Substitutions in a minibinder against a Chryseobacterium 2'-5' RNA ligase family protein

The target was a 2'-5' RNA ligase family protein from Chryseobacterium, with the sequence: MNHVNHYSIVILPPDEVNEKVDELKRKLFTESGKEYSSRKSIAHITVQEFWATENKLNKIILKLIKVAREQKCFPAEFDKVICSEQTAFFSPNANSKNDLEKFIKRLRSEVKGHITSNAHISIGRKLSPQQIEISRNIFSNETLNFECNRIALRKLNDTIKQFEVVQIFPFLGKELAEKQLTLW

The starting design was a 71-residue minibinder: HLTEEEKEDRFLDSYHDIMNAYYKFKGEMKGSGLSEKEILEKFIKIQAKEVEKAGDEQLSKAFDFFKRVKQ

The two are predicted to dock like this:
Amino acid sequence: MNHVNHYSIVILPPDEVNEKVDELKRKLFTESGKEYSSRKSIAHITVQEFWATENKLNKIILKLIKVAREQKCFPAEFDKVICSEQTAFFSPNANSKNDLEKFIKRLRSEVKGHITSNAHISIGRKLSPQQIEISRNIFSNETLNFECNRIALRKLNDTIKQFEVVQIFPFLGKELAEKQLTLW
Amino acid sequence: HLTEEEKEDRFLDSYHDIMNAYYKFKGEMKGSGLSEKEILEKFIKIQAKEVEKAGDEQLSKAFDFFKRVKQ
Repeated sequence: MNHVNHYSIVILPPDEVNEKVDELKRKLFTESGKEYSSRKSIAHITVQEFWATENKLNKIILKLIKVAREQKCFPAEFDKVICSEQTAFFSPNANSKNDLEKFIKRLRSEVKGHITSNAHISIGRKLSPQQIEISRNIFSNETLNFECNRIALRKLNDTIKQFEVVQIFPFLGKELAEKQLTLW
Repeated sequence: HLTEEEKEDRFLDSYHDIMNAYYKFKGEMKGSGLSEKEILEKFIKIQAKEVEKAGDEQLSKAFDFFKRVKQ
């Protein structure tokens, strides 16, 4: 009987976006003087979480290859940081929210999984009240603007309780073209 | 007369259903003042009634797995 593992599918921003988010994480740590373990987490937009056996995962990977191959790259603008009771995260503007939701719906039609919250890029979770107050002050004018051009499959490492990237799937914008349909 | 593959599929479908119900319940408990452990314990009590009512073997196994992973 195959073991069940916990996976996530994310949009991975370009490396320079992760570098910017990492700088913001370090700034929050420096300003608060309090340890902040999420610094090891790469910036991402969660699309879906799911659980699968190894056999089912291989079938899901084939579906992810197809979804990503057919997906055109698209712009995303995150125009503000929202600070809730214990979290700080980038929120997309209305246009980018719609584009992200369109892609998320398309992927979810191929892969059954857990329905997650609206698209966002986390800066910190389980933050103290002091860290939240600092976040409201230091992130008030922060924005992100980048091209969504890839997804990643991640597997939860239960020992360290972190998702690790298993495979990256670039968006290629290759529809099932009429040229492919004319192949014998 | 379920094949092993059919049992596995039903188990995974049941597990997804339990996880979706749990995350919905956590969202409903936002701002309640309850700790994550307290929220989990409440969910387990509620969900156990639904699992027993259904009498489905794969749902029962999925719920047992959920408890083992979350506790």

All structures and binding effects described here were predicted by computation, and none was measured in the laboratory.

The first mutant, E52A in the binder's second helix, was predicted to bind about as tightly as the starting design. Neither could be placed reliably on the target, so removal of the carboxylate could not be related to any contact. The starting design remained the template, meaning the best design so far and the parent of the next mutant.

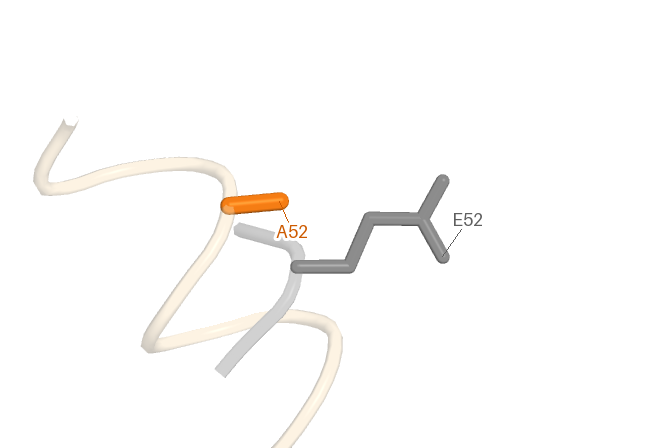
Close-up of E52A, with the old side chain in gray and the new one in orange; target residues, blue in other close-ups, are too distant to be drawn. Each close-up shows one of several predicted models, with close polar atoms joined by dashes; a bond that most other predictions lack is treated as absent in the text.

Y23V in the first helix, combined with F65Y in the third, was predicted to bind more weakly. An aromatic side chain became small and branched, and another gained a hydroxyl, but without a dependable binding geometry no contact explained the decline.

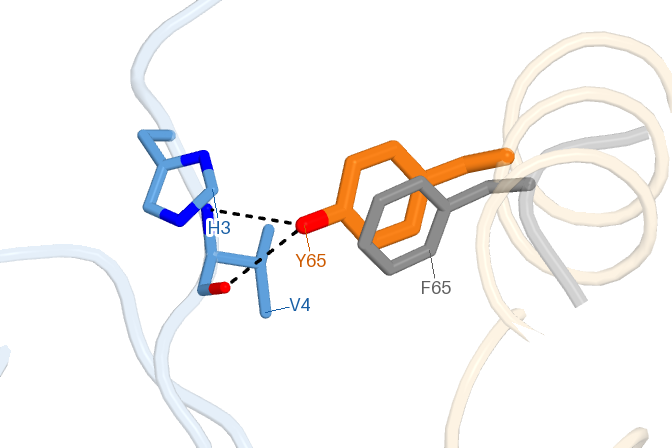
F65Y, shown with target His3 and Val4.

The mutant carrying M19F and Q47M was predicted to bind more weakly than the template. It placed a rigid ring in the first helix and removed a polar amide from the second. Its position on the target was uncertain, and the two effects could not be separated.

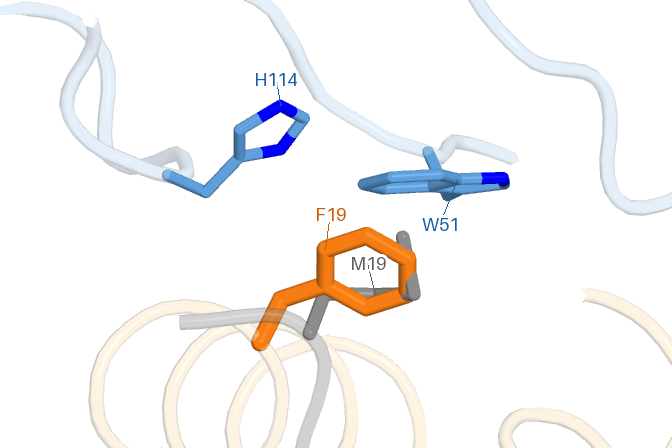
M19F, shown with target Trp51 and His114.

With H16R and Y23L, both in the first helix, the binder was predicted to bind more weakly. Two rings gave way to a long cationic side chain and an aliphatic one. No reliable complex emerged to show which change mattered.

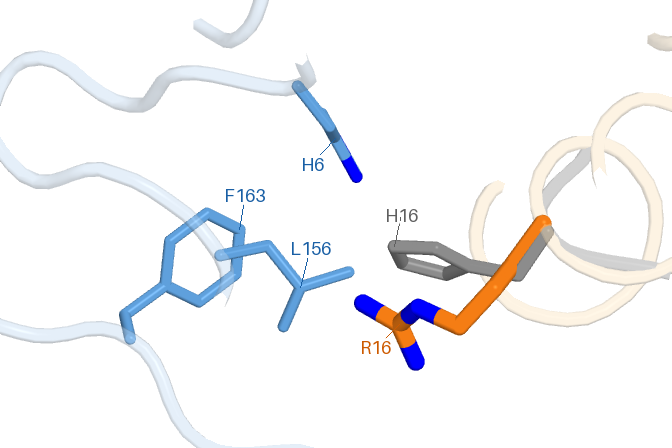
H16R with target His6, Leu156 and Phe163, the old binder laid onto the new pose.

Pairing E5I with F65Y gave a mutant predicted to bind more weakly. Isoleucine removed a negative charge near the start of the first helix, and the binding geometry stayed unresolved. F65Y had now appeared in two unfavorable pairs, but neither isolated its effect.

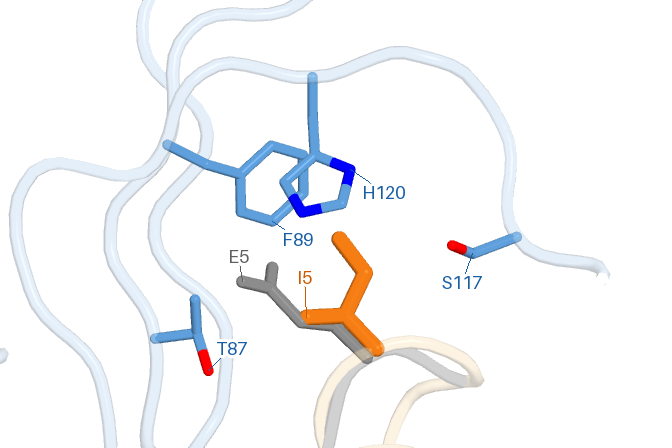
E5I with target Thr87, Phe89, Ser117 and His120, the old binder superimposed on the new pose.

The E8F and F11H mutant was predicted to bind more weakly. Along the first helix, an acidic position became hydrophobic and a hydrophobic one became more polar. Neither side chain could be assigned trustworthy contacts.

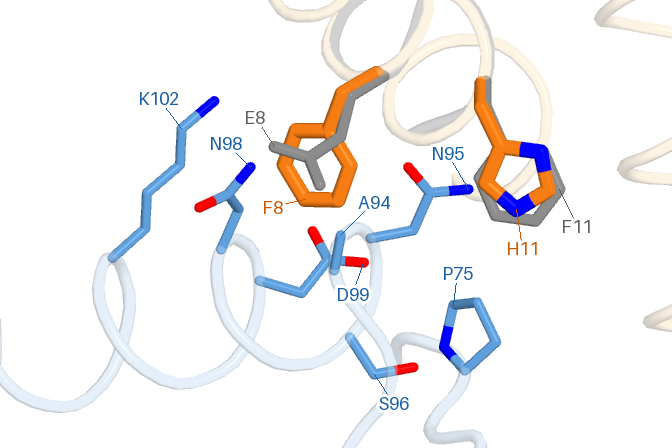
E8F and F11H with target residues including Asn95, Asp99 and Lys102, the old binder laid onto the new pose.

M19K alone was predicted to bind more weakly. A charged amine may have been a poor replacement for the nonpolar methionine, although there was no settled pose to support that inference. None of the substitutions up to this point was retained.

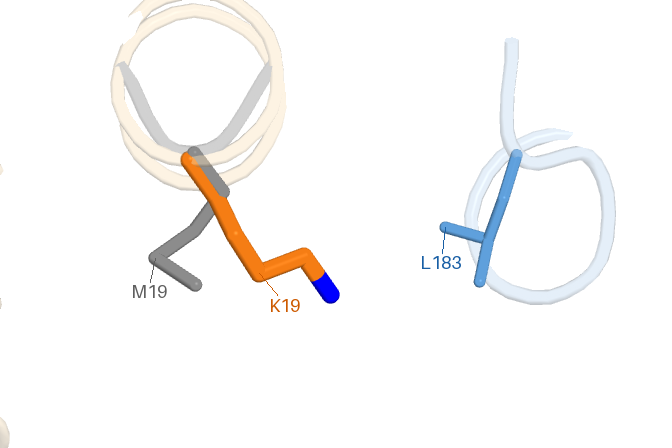
M19K with target Leu183, the old binder superimposed on the new pose.

The E5D mutant was predicted to bind more tightly and became the template. The binder now adopted a well-defined pose, with its first helix against the target and its Asp5 in a salt bridge with Lys56 on a target helix. Aspartate keeps the charge of glutamate on a side chain shorter by one methylene, so the gain plausibly came from a better placed, less mobile carboxylate.

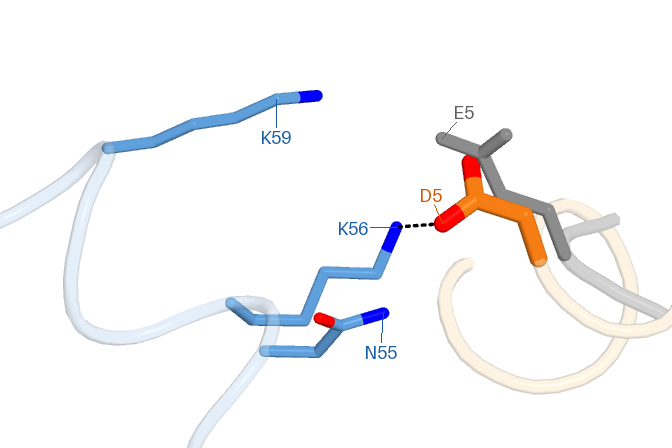
E5D, shown with target Asn55, Lys56 and Lys59.

On this template, E8L with D13E was predicted to bind much more weakly. Binder Glu8 had lain against target Met1, Thr53 and Lys56 and hydrogen bonded to Asn2 and Thr53, while binder Asp13 had formed a salt bridge with target Lys112. The mutant no longer docked reliably. Leucine cannot make side-chain hydrogen bonds, and glutamate may have carried the charge at position 13 too far out, so either could have been responsible.

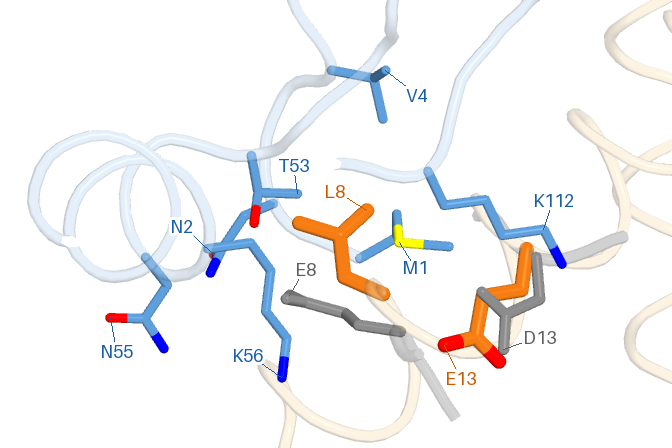
E8L and D13E laid onto the earlier design's pose, with target residues including Met1, Thr53, Lys56 and Lys112.

The combination of D13Q and H16D was predicted to bind far more weakly. In the template, binder His16 rested against target Phe50, Trp51 and Gly113 and hydrogen bonded to the backbone of Trp51, a strand residue. The mutant had no dependable placement. Aspartate probably fitted this aromatic surface poorly, and neutral Gln13 could not keep the salt bridge to target Lys112, but their shares in the loss were unknown.

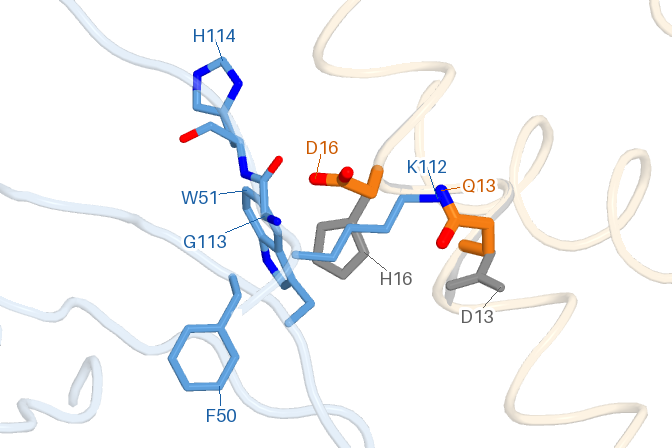
H16D and D13Q laid onto the earlier design's pose, with target Phe50, Trp51, Lys112, Gly113 and His114.

With H16E as its only substitution, the binder was predicted to bind much more weakly. Replacing the histidine that met target Phe50, Trp51 and Gly113 was thus enough to lose the defined pose. The likely reason was that an imidazole offers both a flat packing face and a hydrogen bond, whereas a carboxylate is costly to bury against such a surface.

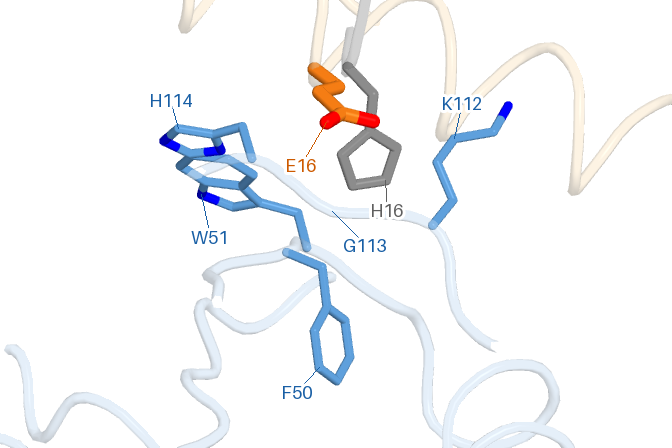
H16E, shown with target Phe50, Trp51, Lys112, Gly113 and His114.

The mutant combining E8K and Y23V was predicted to bind far more weakly, and its placement was uncertain. Lysine at position 8 may have been repelled by target Lys56, which Glu8 had touched. Valine also removed the ring of binder Tyr23, which had leaned on target His114, and offered no polar group in return. Neither substitution was tested alone.

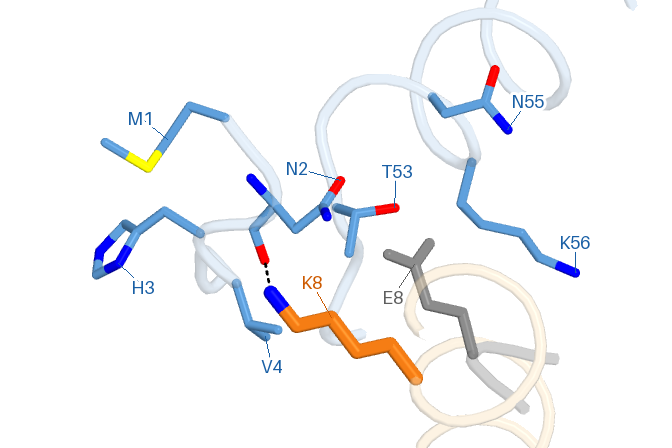
E8K, shown with target residues including Met1, Asn2, Thr53 and Lys56.

F11N together with Y15H was predicted to bind much more weakly. Binder Phe11 had contacted target Met1, and binder Tyr15 had contacted target Trp51, but no reliable contacts could be assigned after the change. Both replacements were smaller and more polar, which suggested that at least one of these sites depended on nonpolar packing.

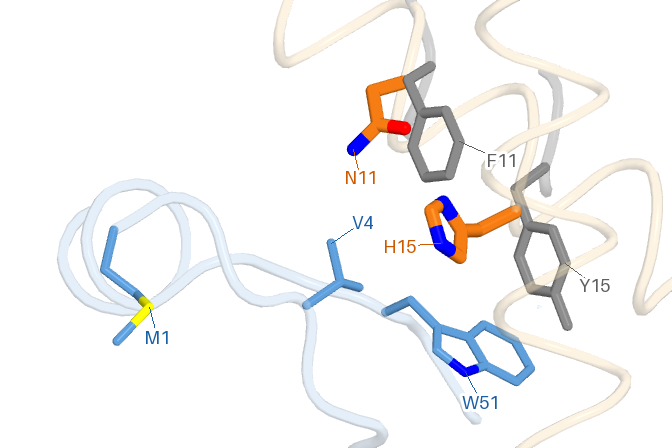
Y15H and F11N, shown with target Met1, Val4 and Trp51.

The D17E and Y23T mutant was predicted to bind more tightly, and both substitutions joined E5D in the template. Binder Asp17 had formed a salt bridge with target Lys112, whereas Glu17 made no persistent contact. At position 23, tyrosine packing on target His114 was replaced by a hydrogen bond from threonine to the same loop residue. That bond, unavailable to the valine and leucine side chains tried earlier, may have outweighed the lost salt bridge, although the pair did not establish which substitution helped.

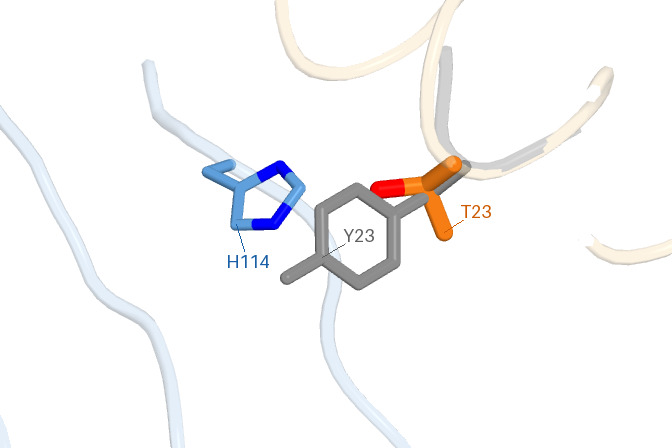
Y23T, shown with target His114.

Adding E8T and Y15L produced a mutant predicted to bind much more tightly, and it became the template. Binder Glu8 had by then contacted only target Thr53, through packing and a hydrogen bond, while Thr8 sat against target Met1 and Lys56. Leu15 kept the contact that tyrosine had made with target Trp51, and binder Phe65 in the third helix now reached Trp51 as well. The smaller side chains may have let the binder settle closer, but the gain could not be assigned to either alone.

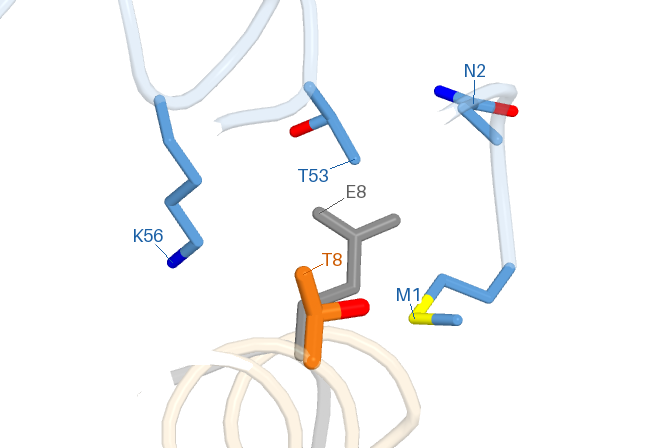
E8T, shown with target Met1, Asn2, Thr53 and Lys56.

The L12I mutant was predicted to bind more weakly and was not retained. Binder Leu12 had nestled among target Val4, Trp51, Ala52 and Lys56, and isoleucine kept these contacts except for Lys56. That lysine also lost its salt bridge with binder Asp5 and its packing with Thr8, and binder Phe65 left target Val4. New hydrogen bonds, from binder Glu4 to the target Met1 backbone and from Asp5 and Thr8 to target Asn2, evidently did not compensate. Branching closer to the backbone may have shifted the helix toward the target's N terminus.

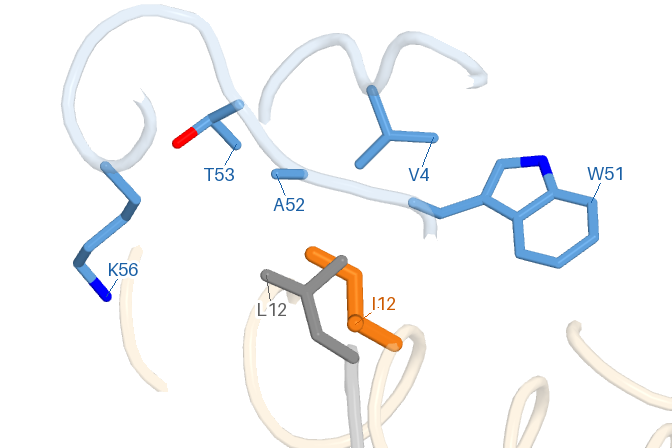
L12I, shown with target Val4, Trp51, Ala52, Thr53 and Lys56.

The best design overall carried E5D, E8T, Y15L, D17E and Y23T. It was predicted to bind much more tightly than the starting design, with a confidently modelled interface.

Its sequence was: HLTEDEKTDRFLDSLHEIMNAYTKFKGEMKGSGLSEKEILEKFIKIQAKEVEKAGDEQLSKAFDFFKRVKQ

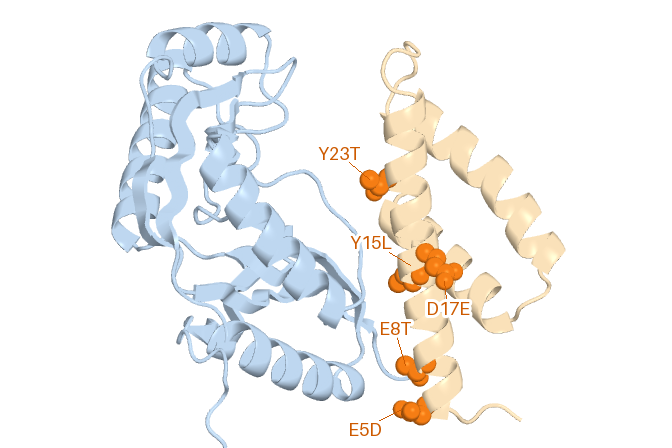
The whole final complex, with the target in pale blue, the binder in pale orange and the side chains that differ from the start as orange spheres.

Taken together, the predictions favored a binder helix with a nonpolar center over target Trp51, supplied by Leu12, Leu15 and Met19 and supported by Phe65 from the third helix. Binder His16 added ring packing and a hydrogen bond to the target strand. Toward the start of the helix, the favored design had short acidic side chains, Asp5 and Asp9, paired with target Lys56, and a compact Thr8 and aromatic Phe11 against target Met1. Further along, it met the target loop with polar groups: Asp13 paired with Lys112, Asn20 hydrogen bonded to the Gly113 and Ile115 backbone, and Thr23 to His114. Asp9 and Asn20 were never varied, so their roles rested on modelled contacts alone.

Single substitutions argued against glutamate at binder positions 5 and 16, isoleucine at 12 and lysine at 19. Paired substitutions argued, less conclusively, against bulky or cationic side chains at 8, smaller polar ones at 11 and 15, aliphatic ones at 23, tyrosine at 65, and lengthening or neutralizing Asp13.